Designing a minibinder against a DUF1993 protein

A phenylalanine on a helix, surrounded by charged side chains, marks the binding site on this target, a DUF1993 domain-containing protein from Burkholderiales. All structures and binding outcomes here are computed, and none has been tested by experiment.

The target sequence is: MSISLYRATIPVYLRGLTVMADYIRKARAHCEANAVDPVSILTAKLAPDMLDFTAQIQRVSDTAKFAVARLTGVESPKFDDDETTFDQLRDRIANTEAFIAGILEDRFDGAQSRQITLKFRTQQTTMDAVDYLFKFALPNFYFHVTTTHDLLRAQGVEVGKMDYLGPFEMQPV

The starting binder, 63 residues in three helices, is: QKLTYDDLKEIMNFFFDEILFNKYNGKDSEDDEKEAEELLKLLEDYDNPELIKSFKRRLKKAQ

Computed backbone of the complex, before any changes:
């Protein structure tokens, strides 16, 4: 039994990026409604050694585009980590969405047989594409999505579990 | 197999995650300084001025 790597990556990452765009919108709306200086949220951290809100957005963008580029061989866009505003962060998410949405399914041809090598300073590991996706790429992406969610919640921004899970087609009972 | 821009960026990201964790836990900074020099040399070998600029900026902030 094989998994569709296209289906397990492209719509999954696009859904998570939609969630992130919504988080930025809600953070901005919270600041406006409560006379909060945007810098206070943009630089907020859950712990002193954890990345701030701005960097969490940058890492969500990076982790999504790295995975797609590795699995497809398509060169991803280069982004500087110099955003300082909600608008700049929203633009970064939109540019990441545009890259990922432009990936055609046939770019995953041959991806099942691809070996991915990750390098960590003086060590490296190699795994197949499925293992890479589920052991490393998706957990890494959602670590930063979840951290962003919890950071906003700690700052008093109104976000809940359903915001994190994204939209579902709902039918009346 | 040559490292891509994305590979270099991810290596850099993990380096900064580690030095922030080490600093918070009071660990020896001398090893971090040596690894920063090695990472800078790697970025220079790949002739990636954008990443070199970002690395130096982030390194200064981490100090």
């Amino acid at each position: 039994m094989s998994i569709s790597l296209y289906r397990a990556t492209i719509p999954v990452y696009l859904r998570g990026l939609t969630v992130m765009a919504d988080y930025i919108r809600k953070a901005r709306a919270h600041c406006e409604a409560n006379a909060v200086d945007p810098v206070s949220i943009l630089t907020a951290k859950l712990a002193p050694d954890m990345l701030d809100f701005t960097a969490q957005i940058q890492r969500v963008s990076d982790t999504a585009k790295f995975a797609v580029a590795r699995l497809t061989g398509v060169e991803s866009p280069k982004f500087d980590d110099d955003e300082t505003t909600f608008d700049q962060l929203r633009d970064r998410i939109a540019n990441t969405e545009a890259f990922i949405a432009g990936i055609l399914e046939d770019r995953f041809d041959g991806a099942q047989s691809r070996q991915i090598t990750l390098k960590f300073r003086t060590q490296q590991t190699t795994m197949d594409a499925v293992d890479y996706l589920f052991k490393f790429a998706l957990p890494n992406f959602y670590f930063h999505v979840t951290t962003t969610h919890d950071l906003l919640r700690a700052q008093g921004v109104e976000v809940g579990k359903m915001d994190y899970l994204g939209p579902f087609e709902m039918q009346p009972v | 197999q040559k490292l891509t821009y994305d590979d270099l960026k991810e290596i850099m990201n993990f380096f900064f995650d580690e030095i922030l964790f080490n600093k918070y836990n009071g660990k020896d900074s001398e090893d971090d300084e040596k690894e920063a020099e090695e990472l800078l040399k790697l970025l220079e070998d790949y002739d990636n001025p954008e990443l070199i600029k970002s690395f130096k900026r982030r390194l200064k902030k981490a100090q």

Each variant is made from the incumbent, the best design so far, and its swaps carry forward only if it takes that place.

The variant with Leu3 to Gln and Lys9 to Phe loses predicted strength against the starting design. Either residue at position 3 touches target Lys119. Phe9 still meets target Phe66 but cannot form the lysine's salt bridges to target Asp62 and Asp81, a likely cost. The binder's bridges to target Lys65 and Arg59 also disappear.

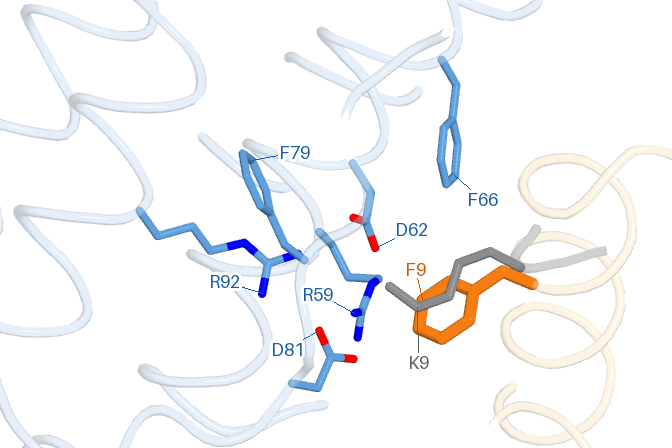
Lys9 to Phe near target Asp62, Phe66 and Asp81, with the old side chain gray, the new one orange and target residues blue. The close-ups each come from a single predicted structure, whose polar contacts are dashed; a bond that most other predictions lack is treated as absent in the text.

For Asn13 to Asp with Phe14 to Val, modeled binding is weaker than the incumbent's. Asp13 pairs with target Arg59 but brings negative charge near target Asp62 and Asp81. The small valine loses the ring's contact with target Phe120 and Phe136. Either swap could be responsible.

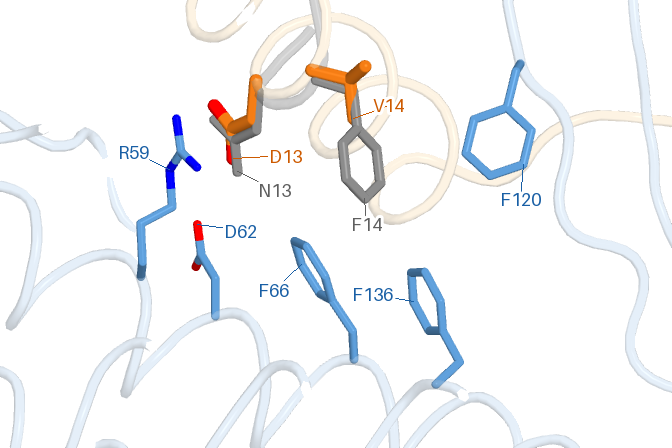
Asn13 to Asp and Phe14 to Val, with target Arg59, Asp62, Phe120 and Phe136.

With Leu20 to Phe and Glu35 to Gly, the target is predicted to be engaged about as well as by the incumbent. The salt bridge from position 35 to target Arg121 goes. Perhaps in compensation, binder Phe15 meets that arginine and Phe20 settles against target Asp49.

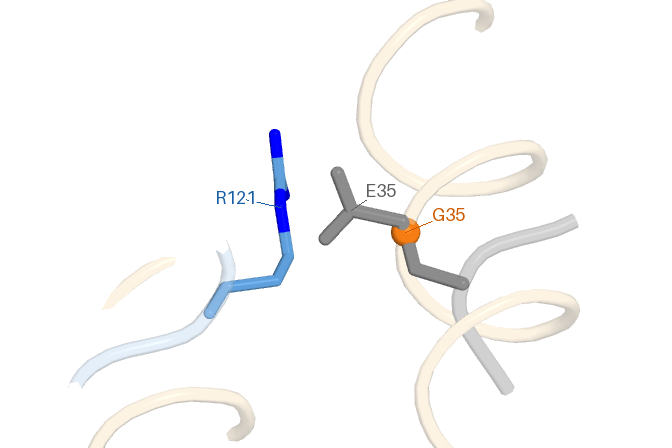
Glu35 to Gly beside target Arg121.

The variant with Lys9 to Tyr and Glu35 to Pro loses computed strength. Tyrosine offers a hydrogen bond to target Asp81 in place of the lysine's salt bridges, while proline gives up the charge pairing with target Arg121 and may strain the second helix. Bridges to target Lys65 and Arg59 lapse again.

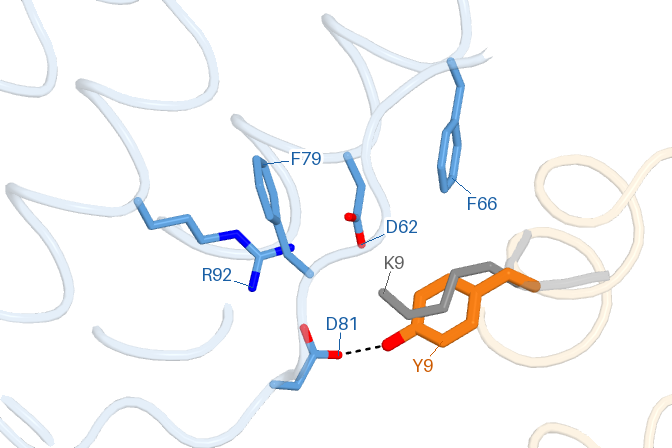
Lys9 to Tyr among target Asp62, Phe66 and Asp81.

For Tyr24 to Asn with Asp32 to Glu, predicted binding is on par with the incumbent's. Asn24 keeps contact with target Asp49 but leaves target Pro48, and position 32 loses a glancing touch on target Arg121. Binder Leu20 moves against Asp49, possibly making up the difference.

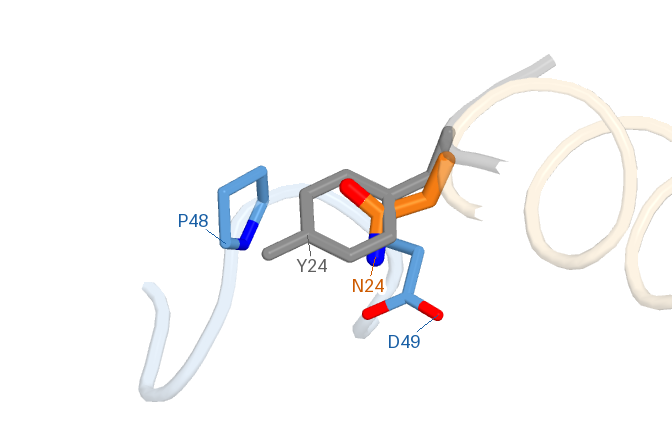
Tyr24 to Asn beside target Pro48 and Asp49.

With Phe14 to Leu and Glu35 to Gln, modeled engagement is about as good as the incumbent's. Leucine still reaches target Phe120 and Phe136, suggesting that a large hydrophobic side chain can serve without a ring. Gln35 cannot form a salt bridge with target Arg121, but binder Asp31 and Asp32 now do.

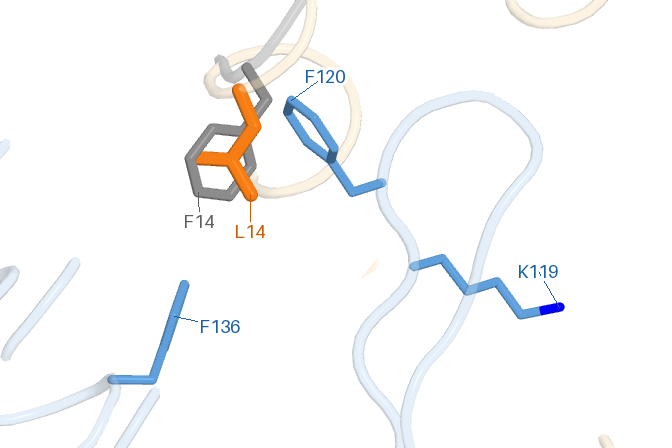
Phe14 to Leu with target Phe120 and Phe136.

The variant with Asp6 to Asn and Lys9 to Leu loses a great deal of predicted strength. Both positions still touch target Phe66, but neither is charged, so their bridges to target Lys65, Asp62 and Asp81 vanish. Binder Asp17 also parts from target Arg59. Covering the ring is apparently not enough.

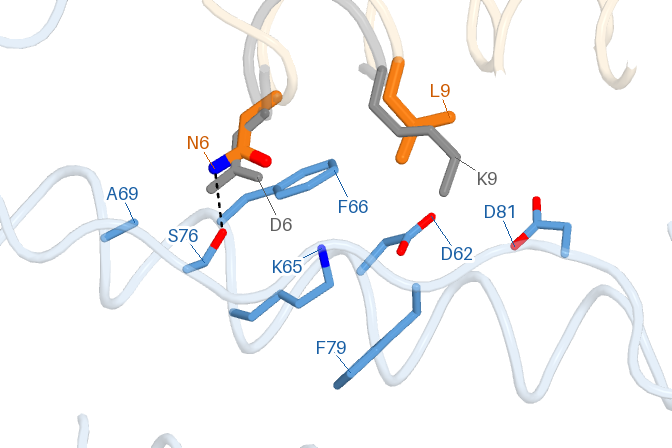
Asp6 to Asn and Lys9 to Leu, with target Asp62, Lys65, Phe66 and Asp81.

For Ile11 to Met with Glu50 to Asn, computed binding is stronger, and this variant becomes the incumbent. The flexible methionine lies against target Lys119, which isoleucine only grazes. Asn50 removes a negative charge near target Asp80, perhaps easing repulsion. Binder Lys9 also gains a hydrogen bond to the backbone of target Phe79. The swaps' contributions cannot be separated.

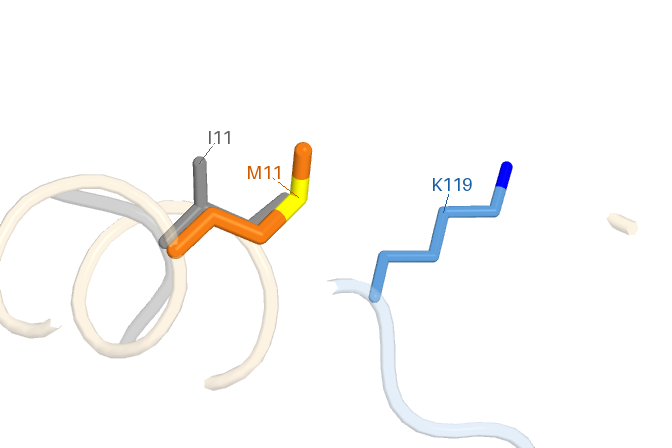
Ile11 to Met beside target Lys119.

With Ser54 to Thr and Arg58 to Lys, the target is predicted to be engaged better than by the incumbent, and both swaps are kept. Arg58 sits near the like charge of target Arg59, whereas Lys58 forms a salt bridge with target Asp81. Binder Thr54 and Arg57 gain hydrogen bonds to the backbone of target Asp80, so the third helix appears to fasten onto this acidic loop.

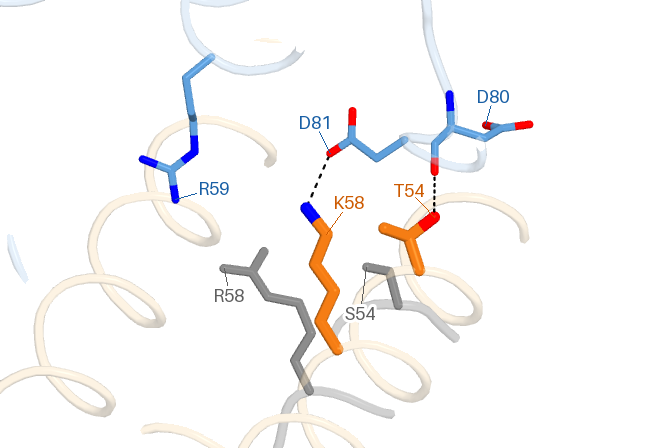
Ser54 to Thr and Arg58 to Lys, with target Arg59, Asp80 and Asp81.

The variant with Gln1 to Gly and Asn13 to His keeps roughly the new incumbent's predicted strength. Position 1 makes no lasting contact either way. Histidine preserves the hydrogen bond to target Asp62, stays against target Arg59 and reaches target Phe66, with no evident net benefit.

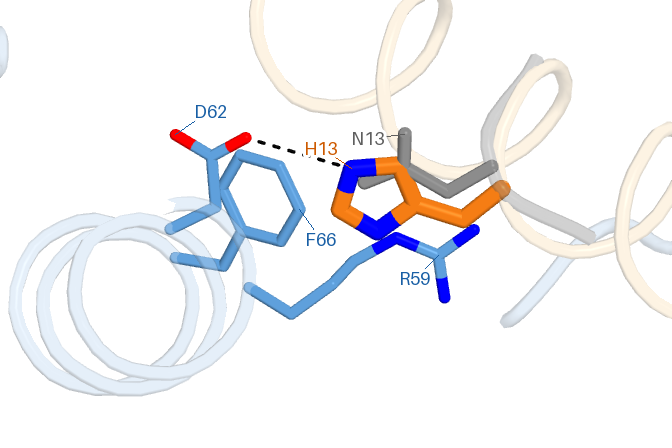
Asn13 to His among target Arg59, Asp62 and Phe66.

For Tyr5 to Met with Asp32 to Tyr, modeled binding is weaker than the incumbent's. Met5 loses the ring's contact with target Lys78, while position 32 stays off the target, which points tentatively to the first swap. Further along, binder Asn13 loses its hydrogen bonds and Phe14 slips from target Phe136.

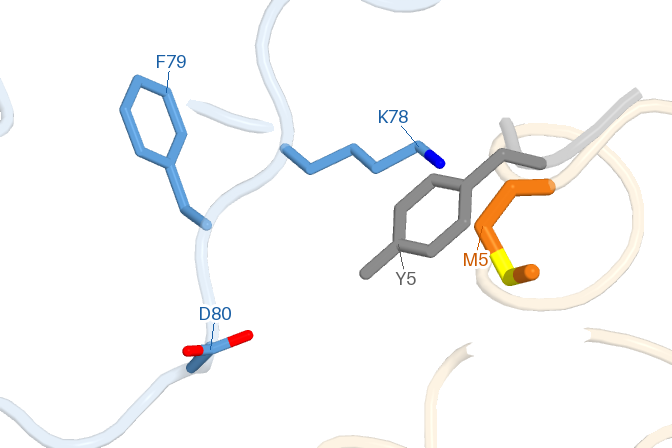
Tyr5 to Met near target Lys78, Phe79 and Asp80.

With Asp6 to Glu and Arg57 to Glu, predicted engagement is worse. The longer acid at position 6 reaches target Ala69 but misses the salt bridge to target Lys65, so length may matter as well as charge. Glu57 abandons the backbone hydrogen bonds to target Asp80 and Asp81, whose side chains would tend to repel it.

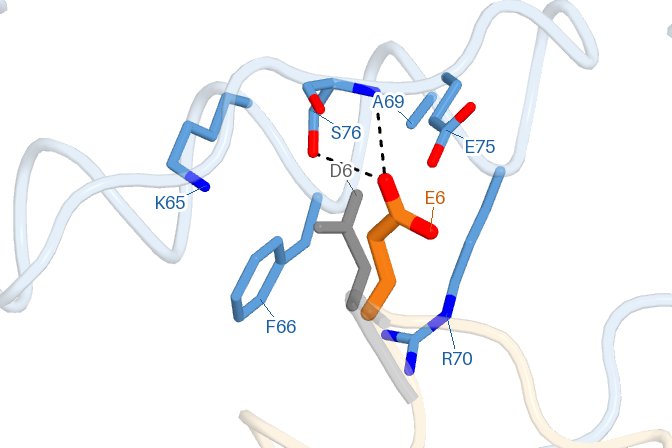
Asp6 to Glu with target Lys65, Phe66, Ala69 and Ser76.

The variant with Glu18 to Met and Lys61 to Gln holds about the incumbent's computed strength. Position 61 is off the interface, and Met18 gives up a salt bridge to target Arg121. That bridge seems dispensable, perhaps because binder Glu35 pairs with the same arginine.

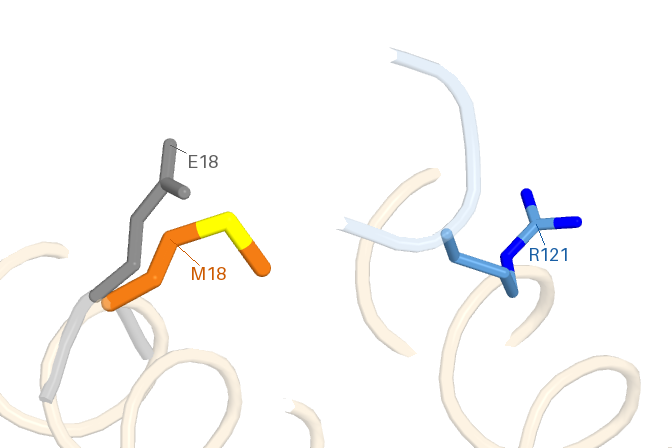
Glu18 to Met beside target Arg121.

For Phe14 to Arg with Asp17 to Trp, predicted binding is far weaker. The variant cannot be placed reliably on the target, so its contacts are unknown. Plausibly, a charge suits target Phe120 and Phe136 poorly, and bulky tryptophan cannot replace the salt bridge to target Arg59.

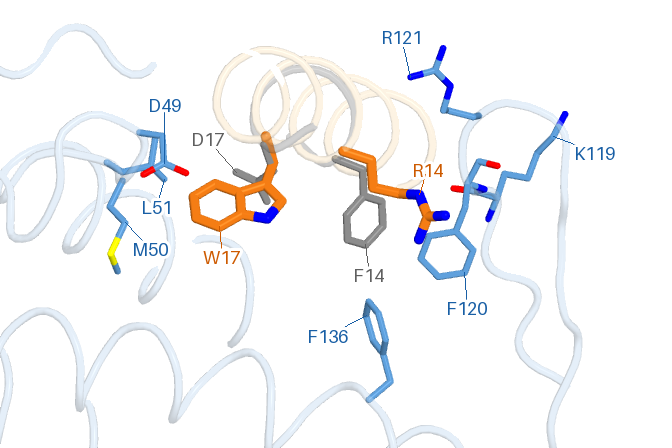
Phe14 to Arg and Asp17 to Trp, laid onto the incumbent's pose near target Leu51, Phe120 and Phe136.

With Asn13 to Pro and Asp31 to Lys, modeled engagement is far worse. Position 31 loses only a faint touch on target Arg121. Proline forfeits the hydrogen bonds to target Arg59 and Asp62 and probably distorts the first helix, which would explain why binder Asp6 and Asp17 lose their salt bridges too.

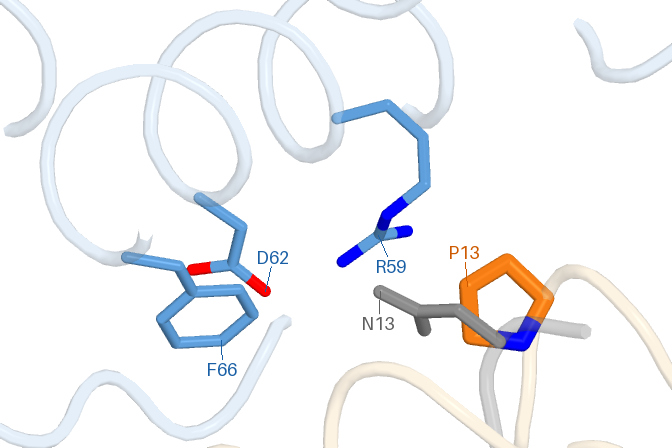
Asn13 to Pro among target Arg59, Asp62 and Phe66.

The variant with Phe14 to Glu and Arg57 to Asn loses predicted strength. Glu14 touches target Phe120 but no longer Phe136, and puts a charge on an oily patch. Asn57 lets go of the backbone of target Asp80 and Asp81. Both losses may contribute.

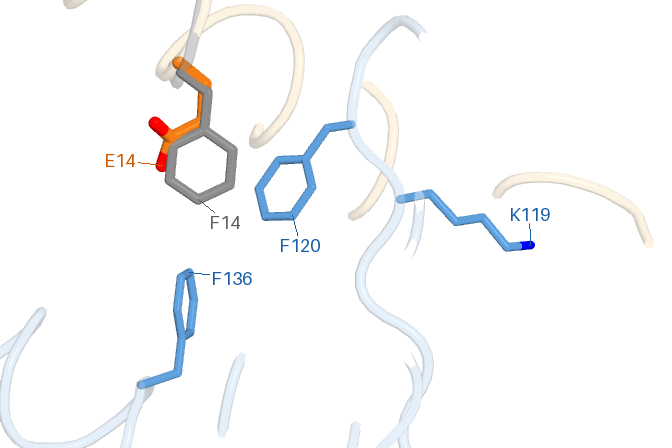
Phe14 to Glu with target Phe120 and Phe136.

For Asn25 to Met with Glu35 to Gln, computed binding is weaker than the incumbent's. Position 25 has no stable partner before or after, and Gln35 loses the bridge to target Arg121. The same glutamine is tolerated in an earlier variant, as is glycine, so the contacts do not fully explain this result.

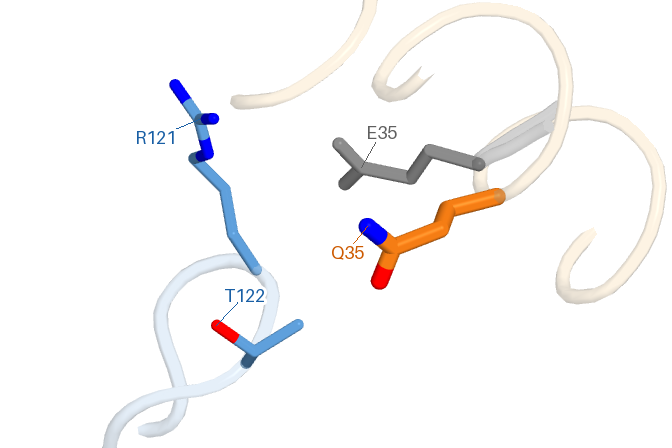
Glu35 to Gln near target Arg121 and Thr122.

With Tyr24 to Val and Asp32 to Trp, the target is expected to be engaged about as well as by the incumbent. Valine still rests against target Pro48 and Asp49, binder Leu20 and Asn25 pick up contacts with that aspartate, and Trp32 stays clear. This edge again looks permissive.

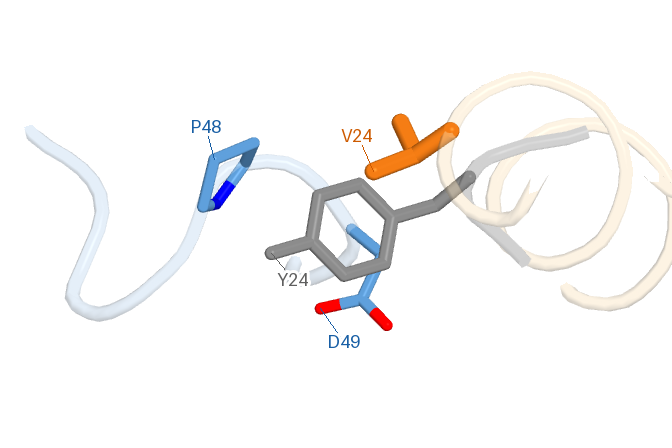
Tyr24 to Val beside target Pro48 and Asp49.

The variant with Lys9 to Leu and Asn25 to Gln loses much of the incumbent's predicted strength. Leucine keeps contact with target Phe66 but drops the bridges to target Asp62 and Asp81. Since position 25 stays off the target, the missing charge is the likelier cause.

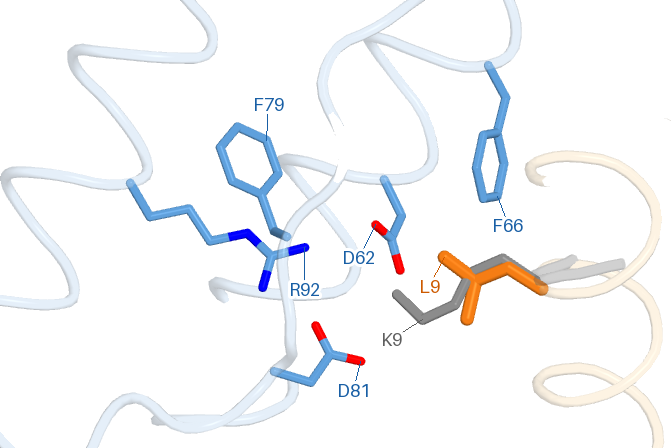
Lys9 to Leu among target Asp62, Phe66 and Asp81.

The best design overall carries Ile11 to Met, Glu50 to Asn, Ser54 to Thr and Arg58 to Lys. It is predicted to bind better than the start, through a confidently modeled interface.

Its sequence is: QKLTYDDLKEMMNFFFDEILFNKYNGKDSEDDEKEAEELLKLLEDYDNPNLIKTFKRKLKKAQ

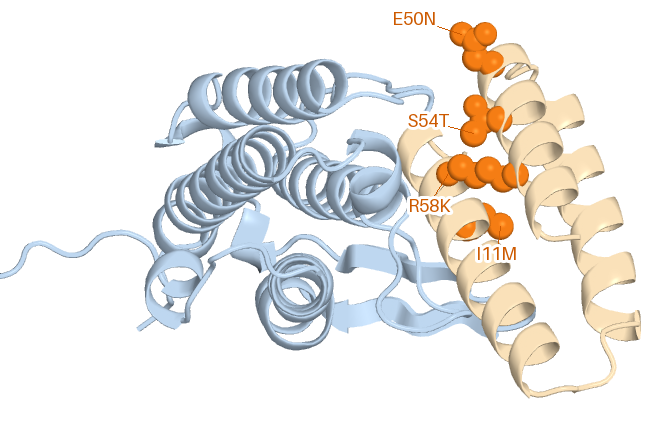
The final complex, with the target pale blue, the binder pale orange and the changed side chains as orange spheres.

The predictions favor a first helix that covers target Phe66 while matching the charges around it. On the binder, that means Lys9 facing target Asp62 and Asp81, since every variant replacing it fares worse, and acids at positions 6, 7, 10 and 17 facing target Lys65, Arg70 and Arg59, although 7 and 10 are never varied. Position 13 suits a hydrogen-bonding Asn or His, and position 14 a hydrophobic Phe or Leu. Tyr5 and Met11 appear worth keeping.

On the binder's third helix, the predictions favor neutral Asn50 and Thr54 with positive Arg57 and Lys58 along the target's acidic loop. Positions 18, 24 and 32 allow more freedom. The changes to avoid are an uncharged residue at 9, a small or charged one at 14, proline within the helices, and acids facing target Asp62, Asp80 or Asp81.